Client: The target is a DUF2283 domain-containing protein: MEGLKNLVVEDLSKLWIEYDRNTDTLYINFGEGEPDESVLIGDNVIANIREGRLISIIVTDFSRLAGL

The starting antibody Fv, numbered sequentially along each chain (HC and LC), is: VH: EVQLVQSGAEVKKPGSSVKVSCKASGYTSGYPTINWVRQAPGQGLEWMGEITIGPGSKFYAQKFQGRVTITADKSTSTAYMELSSLRSEDTAVYYCARNGDTPDAYRSMAYWGQGTTVTVSS VL: DIQMTQSPSSLSASVGDRVTITCRISENIDNELAWYQQKPGKAPKLLIYAADNLEDGVPSRFSGSGSGTDFTLTISSLQPEDFATYYCQHTKKIPATFGQGTKLEIK

Consultant: Every structure and every gain, loss or tie described here is computed rather than measured.

Client: Should I expect HC Y31W/G54L to leave binding intact, or change it?

Consultant: Expect a change, much for the worse. In CDR-H1, HC Y31 hydrogen-bonds to target E18 and rests against target Y27, while HC G54 in CDR-H2 grazes target E34. The variant has no reliable pose, and either substitution could be responsible.

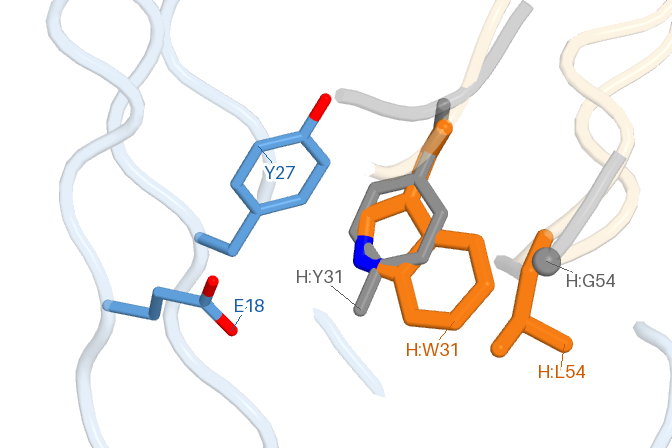
HC Y31W/G54L near target E18 and Y27, with old side chains gray, new ones orange and target residues blue. Only one of the repeated predictions is pictured each time, with dashes for its possible hydrogen bonds; the text counts only contacts that most of the models share.

Client: True or false: HC R107Y binds less tightly than the template, our best design so far.

Consultant: False; predicted binding is roughly equal. This CDR-H3 position trades a hydrogen bond to the target's D43 backbone for one to target T60, apparently an even exchange. The template stays.

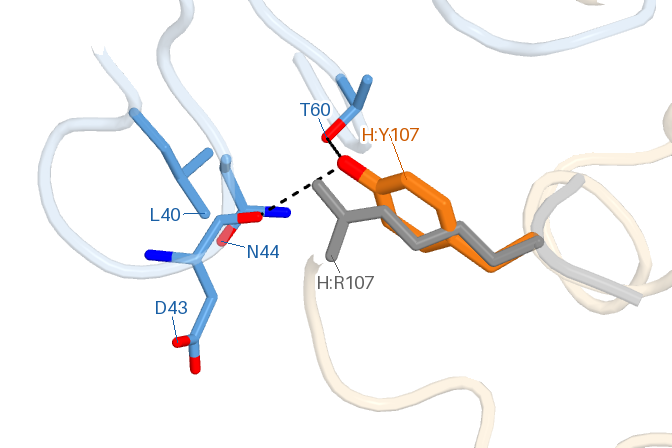
HC R107Y with target L40, D43, N44 and T60.

Client: Evaluate HC G54L/D101S: better binder, worse binder, or equivalent?

Consultant: A far worse binder, by prediction. HC D101 in CDR-H3 only brushes target N22 and T23, yet no dependable pose emerges. Both failed pairs contain HC G54L, so the loop may need glycine's small size or flexibility, though that substitution is never tested alone.

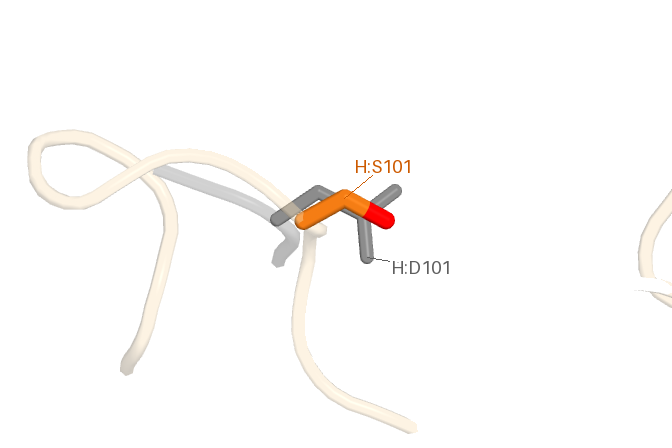
HC D101S, with no target residue near enough to draw.

Client: Does HC P55Y impair binding?

Consultant: No, it improves predicted binding. The CDR-H2 proline lies against target Y27 and I58. Tyrosine keeps both contacts, adds packing on target N29 and S56, and hydrogen-bonds to target E18 and N29. A ring with a polar tip seems to suit this partly greasy, partly polar strand surface. This becomes the template.

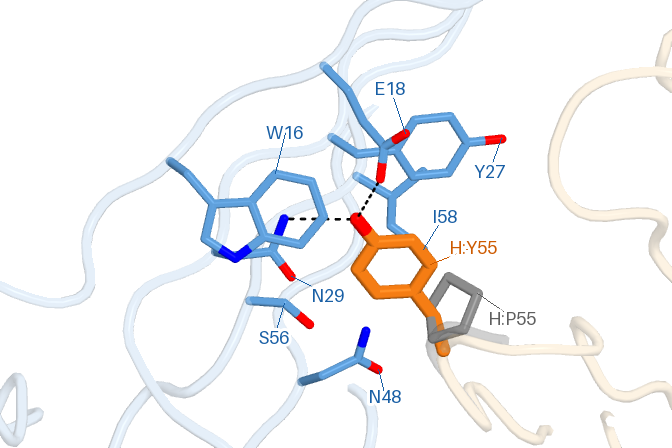
HC P55Y with target E18, Y27, N29, S56 and I58.

Client: True or false: HC Y31H would outperform the template.

Consultant: False, the two are predicted to tie. Histidine preserves the hydrogen bond to target E18 and the packing on target Y27, which may be what matters here. Packing on E18 disappears, as does the bond from HC S29 to target N22. We keep tyrosine.

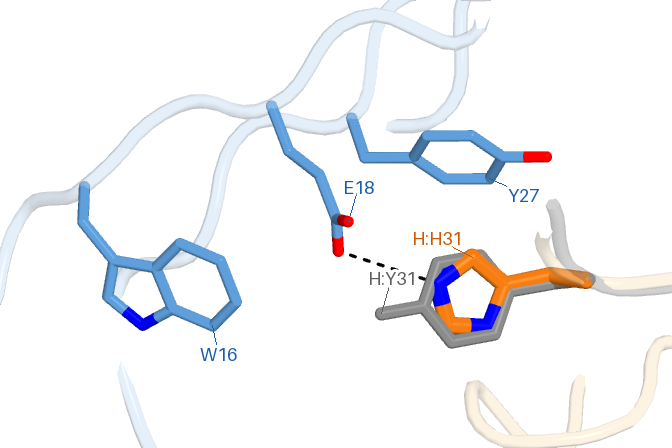
HC Y31H with target W16, E18 and Y27.

Client: How does HC Y55N alter recognition of the target?

Consultant: Predicted recognition worsens sharply, leaving no credible pose. Asparagine can form hydrogen bonds, but probably cannot both cover target Y27 and I58 and reach target E18 as tyrosine does.

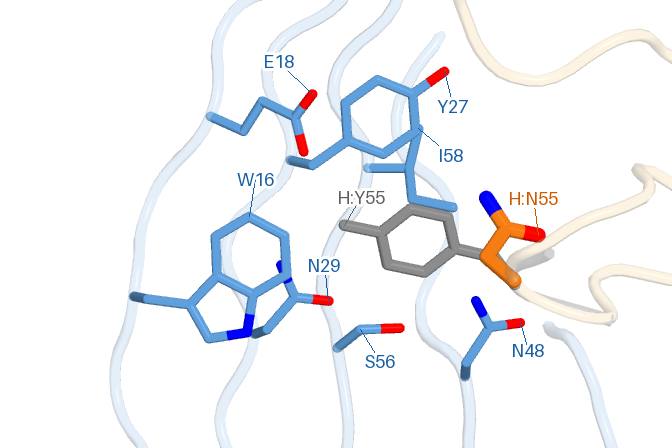
HC Y55N with target E18, Y27, N29 and I58.

Client: Should I expect HC Y55E/D101Y to preserve binding, or change it?

Consultant: Expect a large change for the worse, with no trustworthy pose. Glutamate removes the ring and could bring negative charge near target E18. That is a plausible cause, but the bulkier residue at HC 101, by target N22 and T23, may contribute.

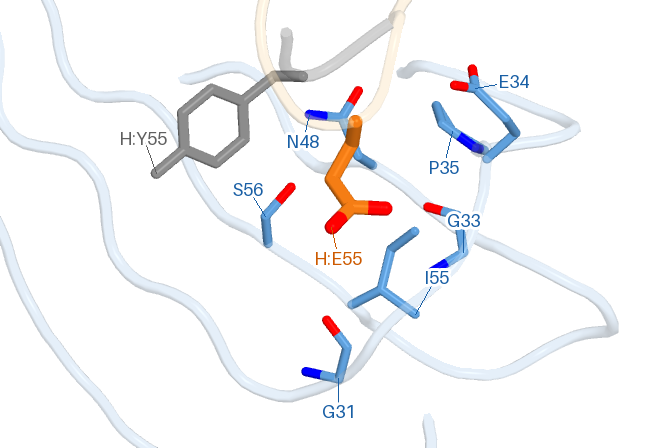
HC Y55E laid onto the earlier design's pose, with target E34, P35, N48 and S56.

Client: True or false: HC K58F binds less tightly than the template.

Consultant: False; it is predicted to bind more tightly. The backbone hydrogen bond from this CDR-H2 position to target S38 survives, and phenylalanine adds packing on target D36 and E37. Although both are acidic, a ring against their carbon atoms apparently does more than lysine, which forms no salt bridge there. This is the new template.

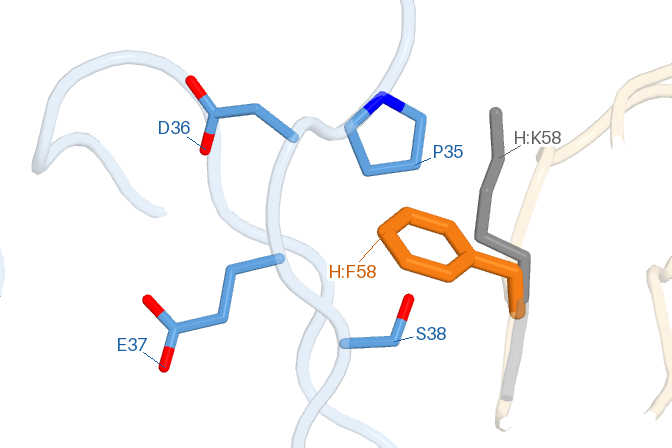
HC K58F with target P35, D36, E37 and S38.

Client: Evaluate HC S57V: better, worse, or equivalent?

Consultant: Much worse in the prediction, which finds no convincing pose. HC S57 in CDR-H2 hydrogen-bonds to target N48. Valine has no hydroxyl to do that, and its branching may crowd the site.

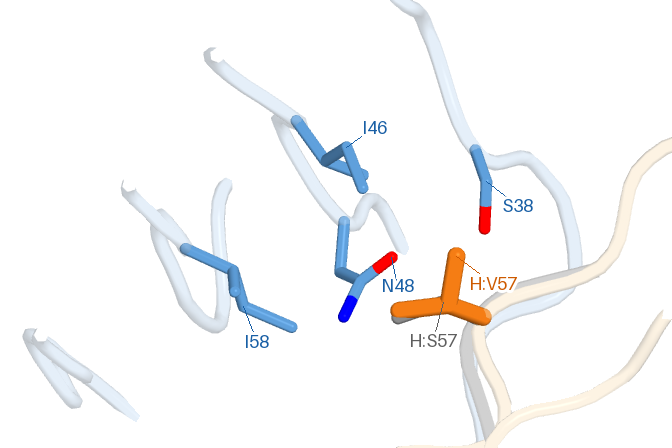
HC S57V with target S38, I46, N48 and I58.

Client: Does HC F58W/P103A impair binding?

Consultant: Yes, predicted binding is badly impaired. Tryptophan retains the backbone bond to target S38 but loses the packing on target D36 and E37. In CDR-H3, proline lies against target N22, T23 and D24; alanine packs only on T23 and gains a backbone-to-backbone bond with N22. The bonds from HC Y55 to target E18 and HC S57 to target N48 also vanish. Tryptophan may displace CDR-H2, but the pair leaves blame uncertain.

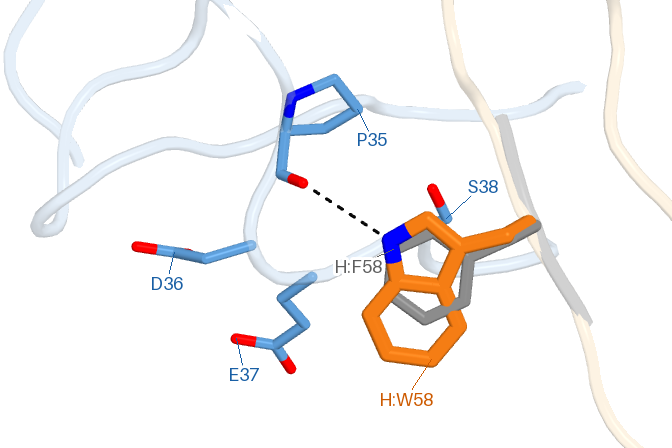
HC F58W with target P35, D36, E37 and S38.

Client: True or false: HC Y31L/F59I would outperform the template.

Consultant: False, it is predicted to underperform severely, without a reliable pose. Leucine cannot supply the side-chain hydrogen bond to target E18, and isoleucine replaces a CDR-H2 ring spanning target S38, V39, L40 and I46. Either loss could explain it.

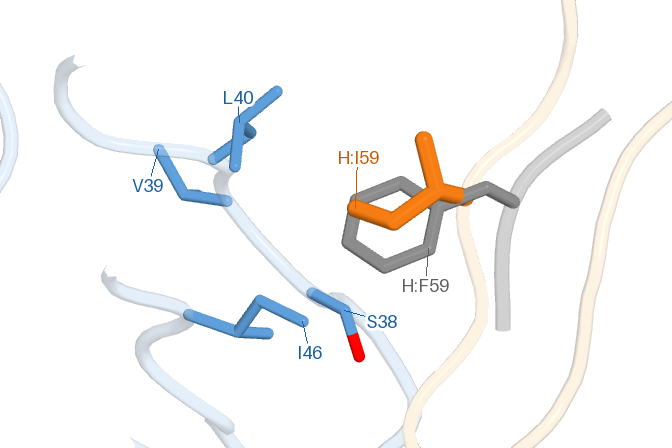
HC F59I with target S38, V39, L40 and I46.

Client: How does HC P103L alter recognition?

Consultant: Predicted recognition is essentially unchanged. Leucine packs on target T23 and D24 and, having the amide hydrogen that proline lacks, bonds backbone to backbone with target N22. Meanwhile HC R107 gains a salt bridge to target D61, but it and LC K92 lose their links to target D43. These shifts may cancel, and the template stays.

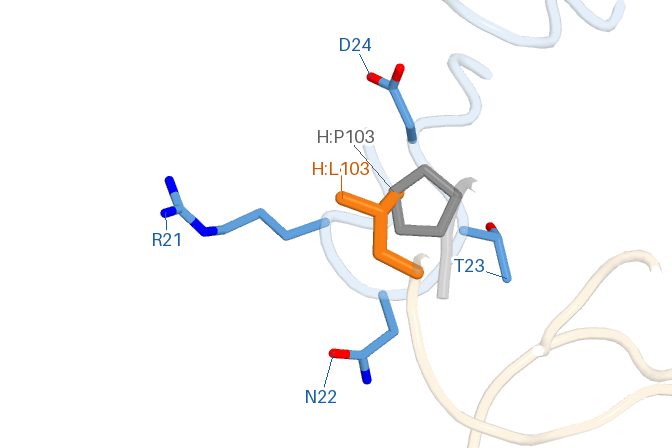
HC P103L with target R21, N22, T23 and D24.

Client: Should I expect HC Y55F/S57T to leave binding intact, or change it?

Consultant: Expect a change for the worse. Phenylalanine packs on target W16, Y27, S56 and I58 but forfeits the hydrogen bonds to target E18 and N29. Threonine keeps the bond to target N48 and adds contact with target I46, while LC K93 loses its packing on target D43. The missing tyrosine hydroxyl is the likeliest cause, though it isn't isolated.

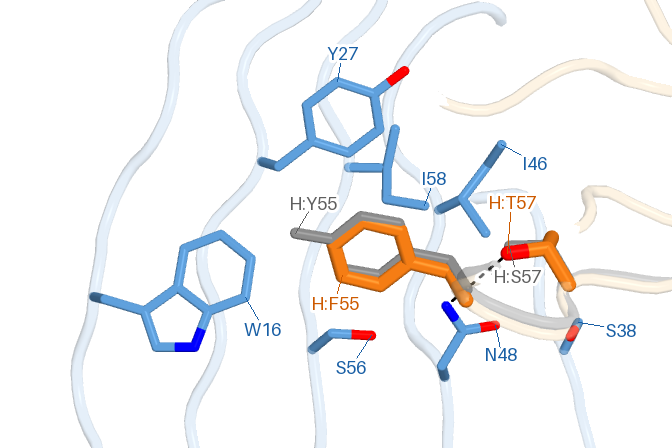
HC Y55F/S57T with target W16, Y27, I46, N48 and I58.

Client: True or false: HC Y31W/G56N binds less tightly than the template.

Consultant: True, its predicted binding is weaker. Tryptophan retains tyrosine's contacts with target E18 and Y27. HC G56 only skims target P35 and S38, whereas asparagine packs on P35 and hydrogen-bonds to target E34. However, HC S57 loses its bond to target N48, and LC K93 a salt bridge to target D43. Replacing glycine may distort CDR-H2, but neither substitution is tested alone.

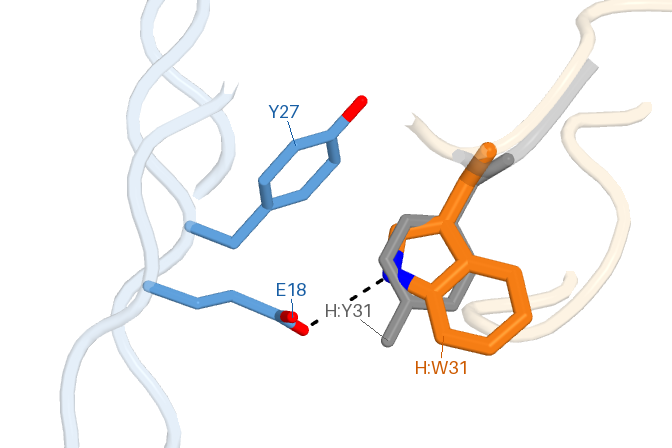
HC Y31W with target E18 and Y27.

Client: Evaluate HC Y31H with LC I94E: better, worse, or equivalent?

Consultant: Equivalent, as modelled. Histidine again holds target E18 and Y27. LC 94, in CDR-L3, hardly reaches target L40 as either isoleucine or glutamate, which may be why the charge is tolerated. Neither is carried forward.

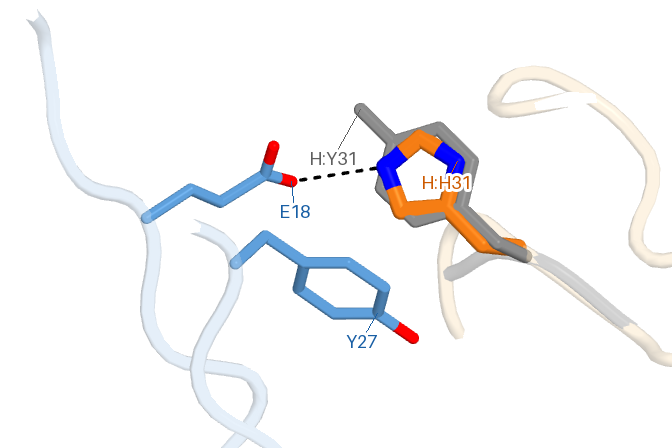
HC Y31H with target E18 and Y27.

Client: Does HC P103A/Y106N impair binding?

Consultant: No, predicted binding improves. Alanine again bonds to the target's N22 backbone and packs on target T23. At HC 106 in CDR-H3, asparagine keeps tyrosine's contact with T23 but gives up target T60. An unfavorable approach between LC E32 and target D61, both acidic, also disappears. Yet the backbone bond and that relief have each appeared in ties, so the contacts don't fully explain the gain. The pair shares the credit and joins the template.

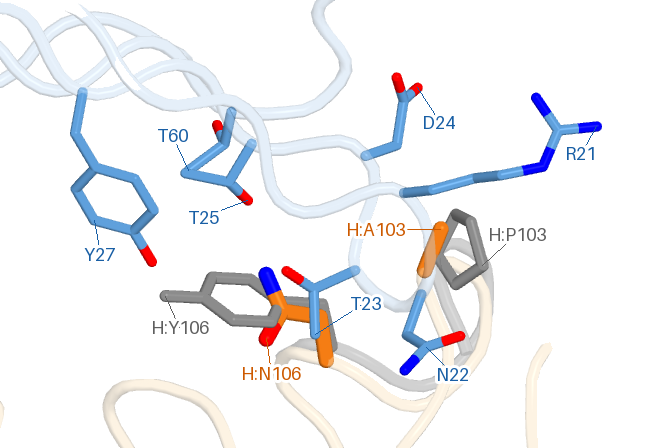
HC P103A/Y106N with target N22, T23, D24 and T60.

Client: Which design comes out best?

Consultant: HC P55Y/K58F/P103A/Y106N, with a confidently modelled interface and far better predicted binding than the start: VH: EVQLVQSGAEVKKPGSSVKVSCKASGYTSGYPTINWVRQAPGQGLEWMGEITIGYGSFFYAQKFQGRVTITADKSTSTAYMELSSLRSEDTAVYYCARNGDTADANRSMAYWGQGTTVTVSS VL: DIQMTQSPSSLSASVGDRVTITCRISENIDNELAWYQQKPGKAPKLLIYAADNLEDGVPSRFSGSGSGTDFTLTISSLQPEDFATYYCQHTKKIPATFGQGTKLEIK

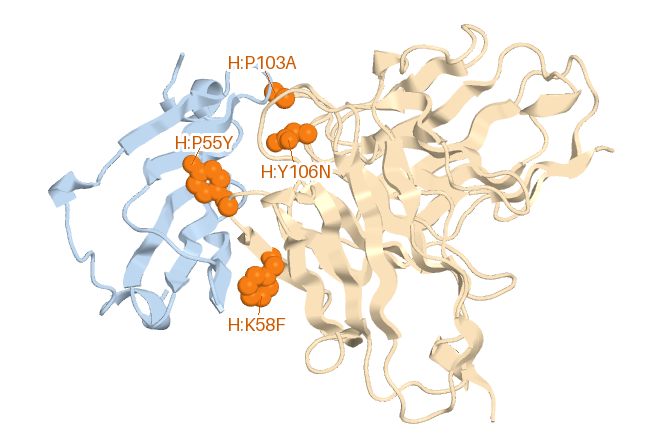
The final complex, with the target pale blue, the binder pale orange and side chains differing from the start as orange spheres.

Client: What does this target want from a binder?

Consultant: The predictions favor an interface built on CDR-H2. That means tyrosine at HC 55, covering target Y27 and I58 while bonding to E18 and N29; serine at HC 57 for target N48; and phenylalanine at HC 58 against target D36 and E37. Keep HC F59 over target L40 and I46, though its evidence comes from a paired change.

At HC 31 they favor a hydrogen-bonding ring, tyrosine or histidine, for target E18 and Y27. By the target's N22–T23 loop, they favor HC A103 and N106 together. HC 107 and LC 94 appear more forgiving.

Avoid asparagine at HC 55 and valine at HC 57. On evidence from pairs, also be wary of glutamate or phenylalanine at HC 55, tryptophan at HC 58, and replacing the glycines at HC 54 and 56.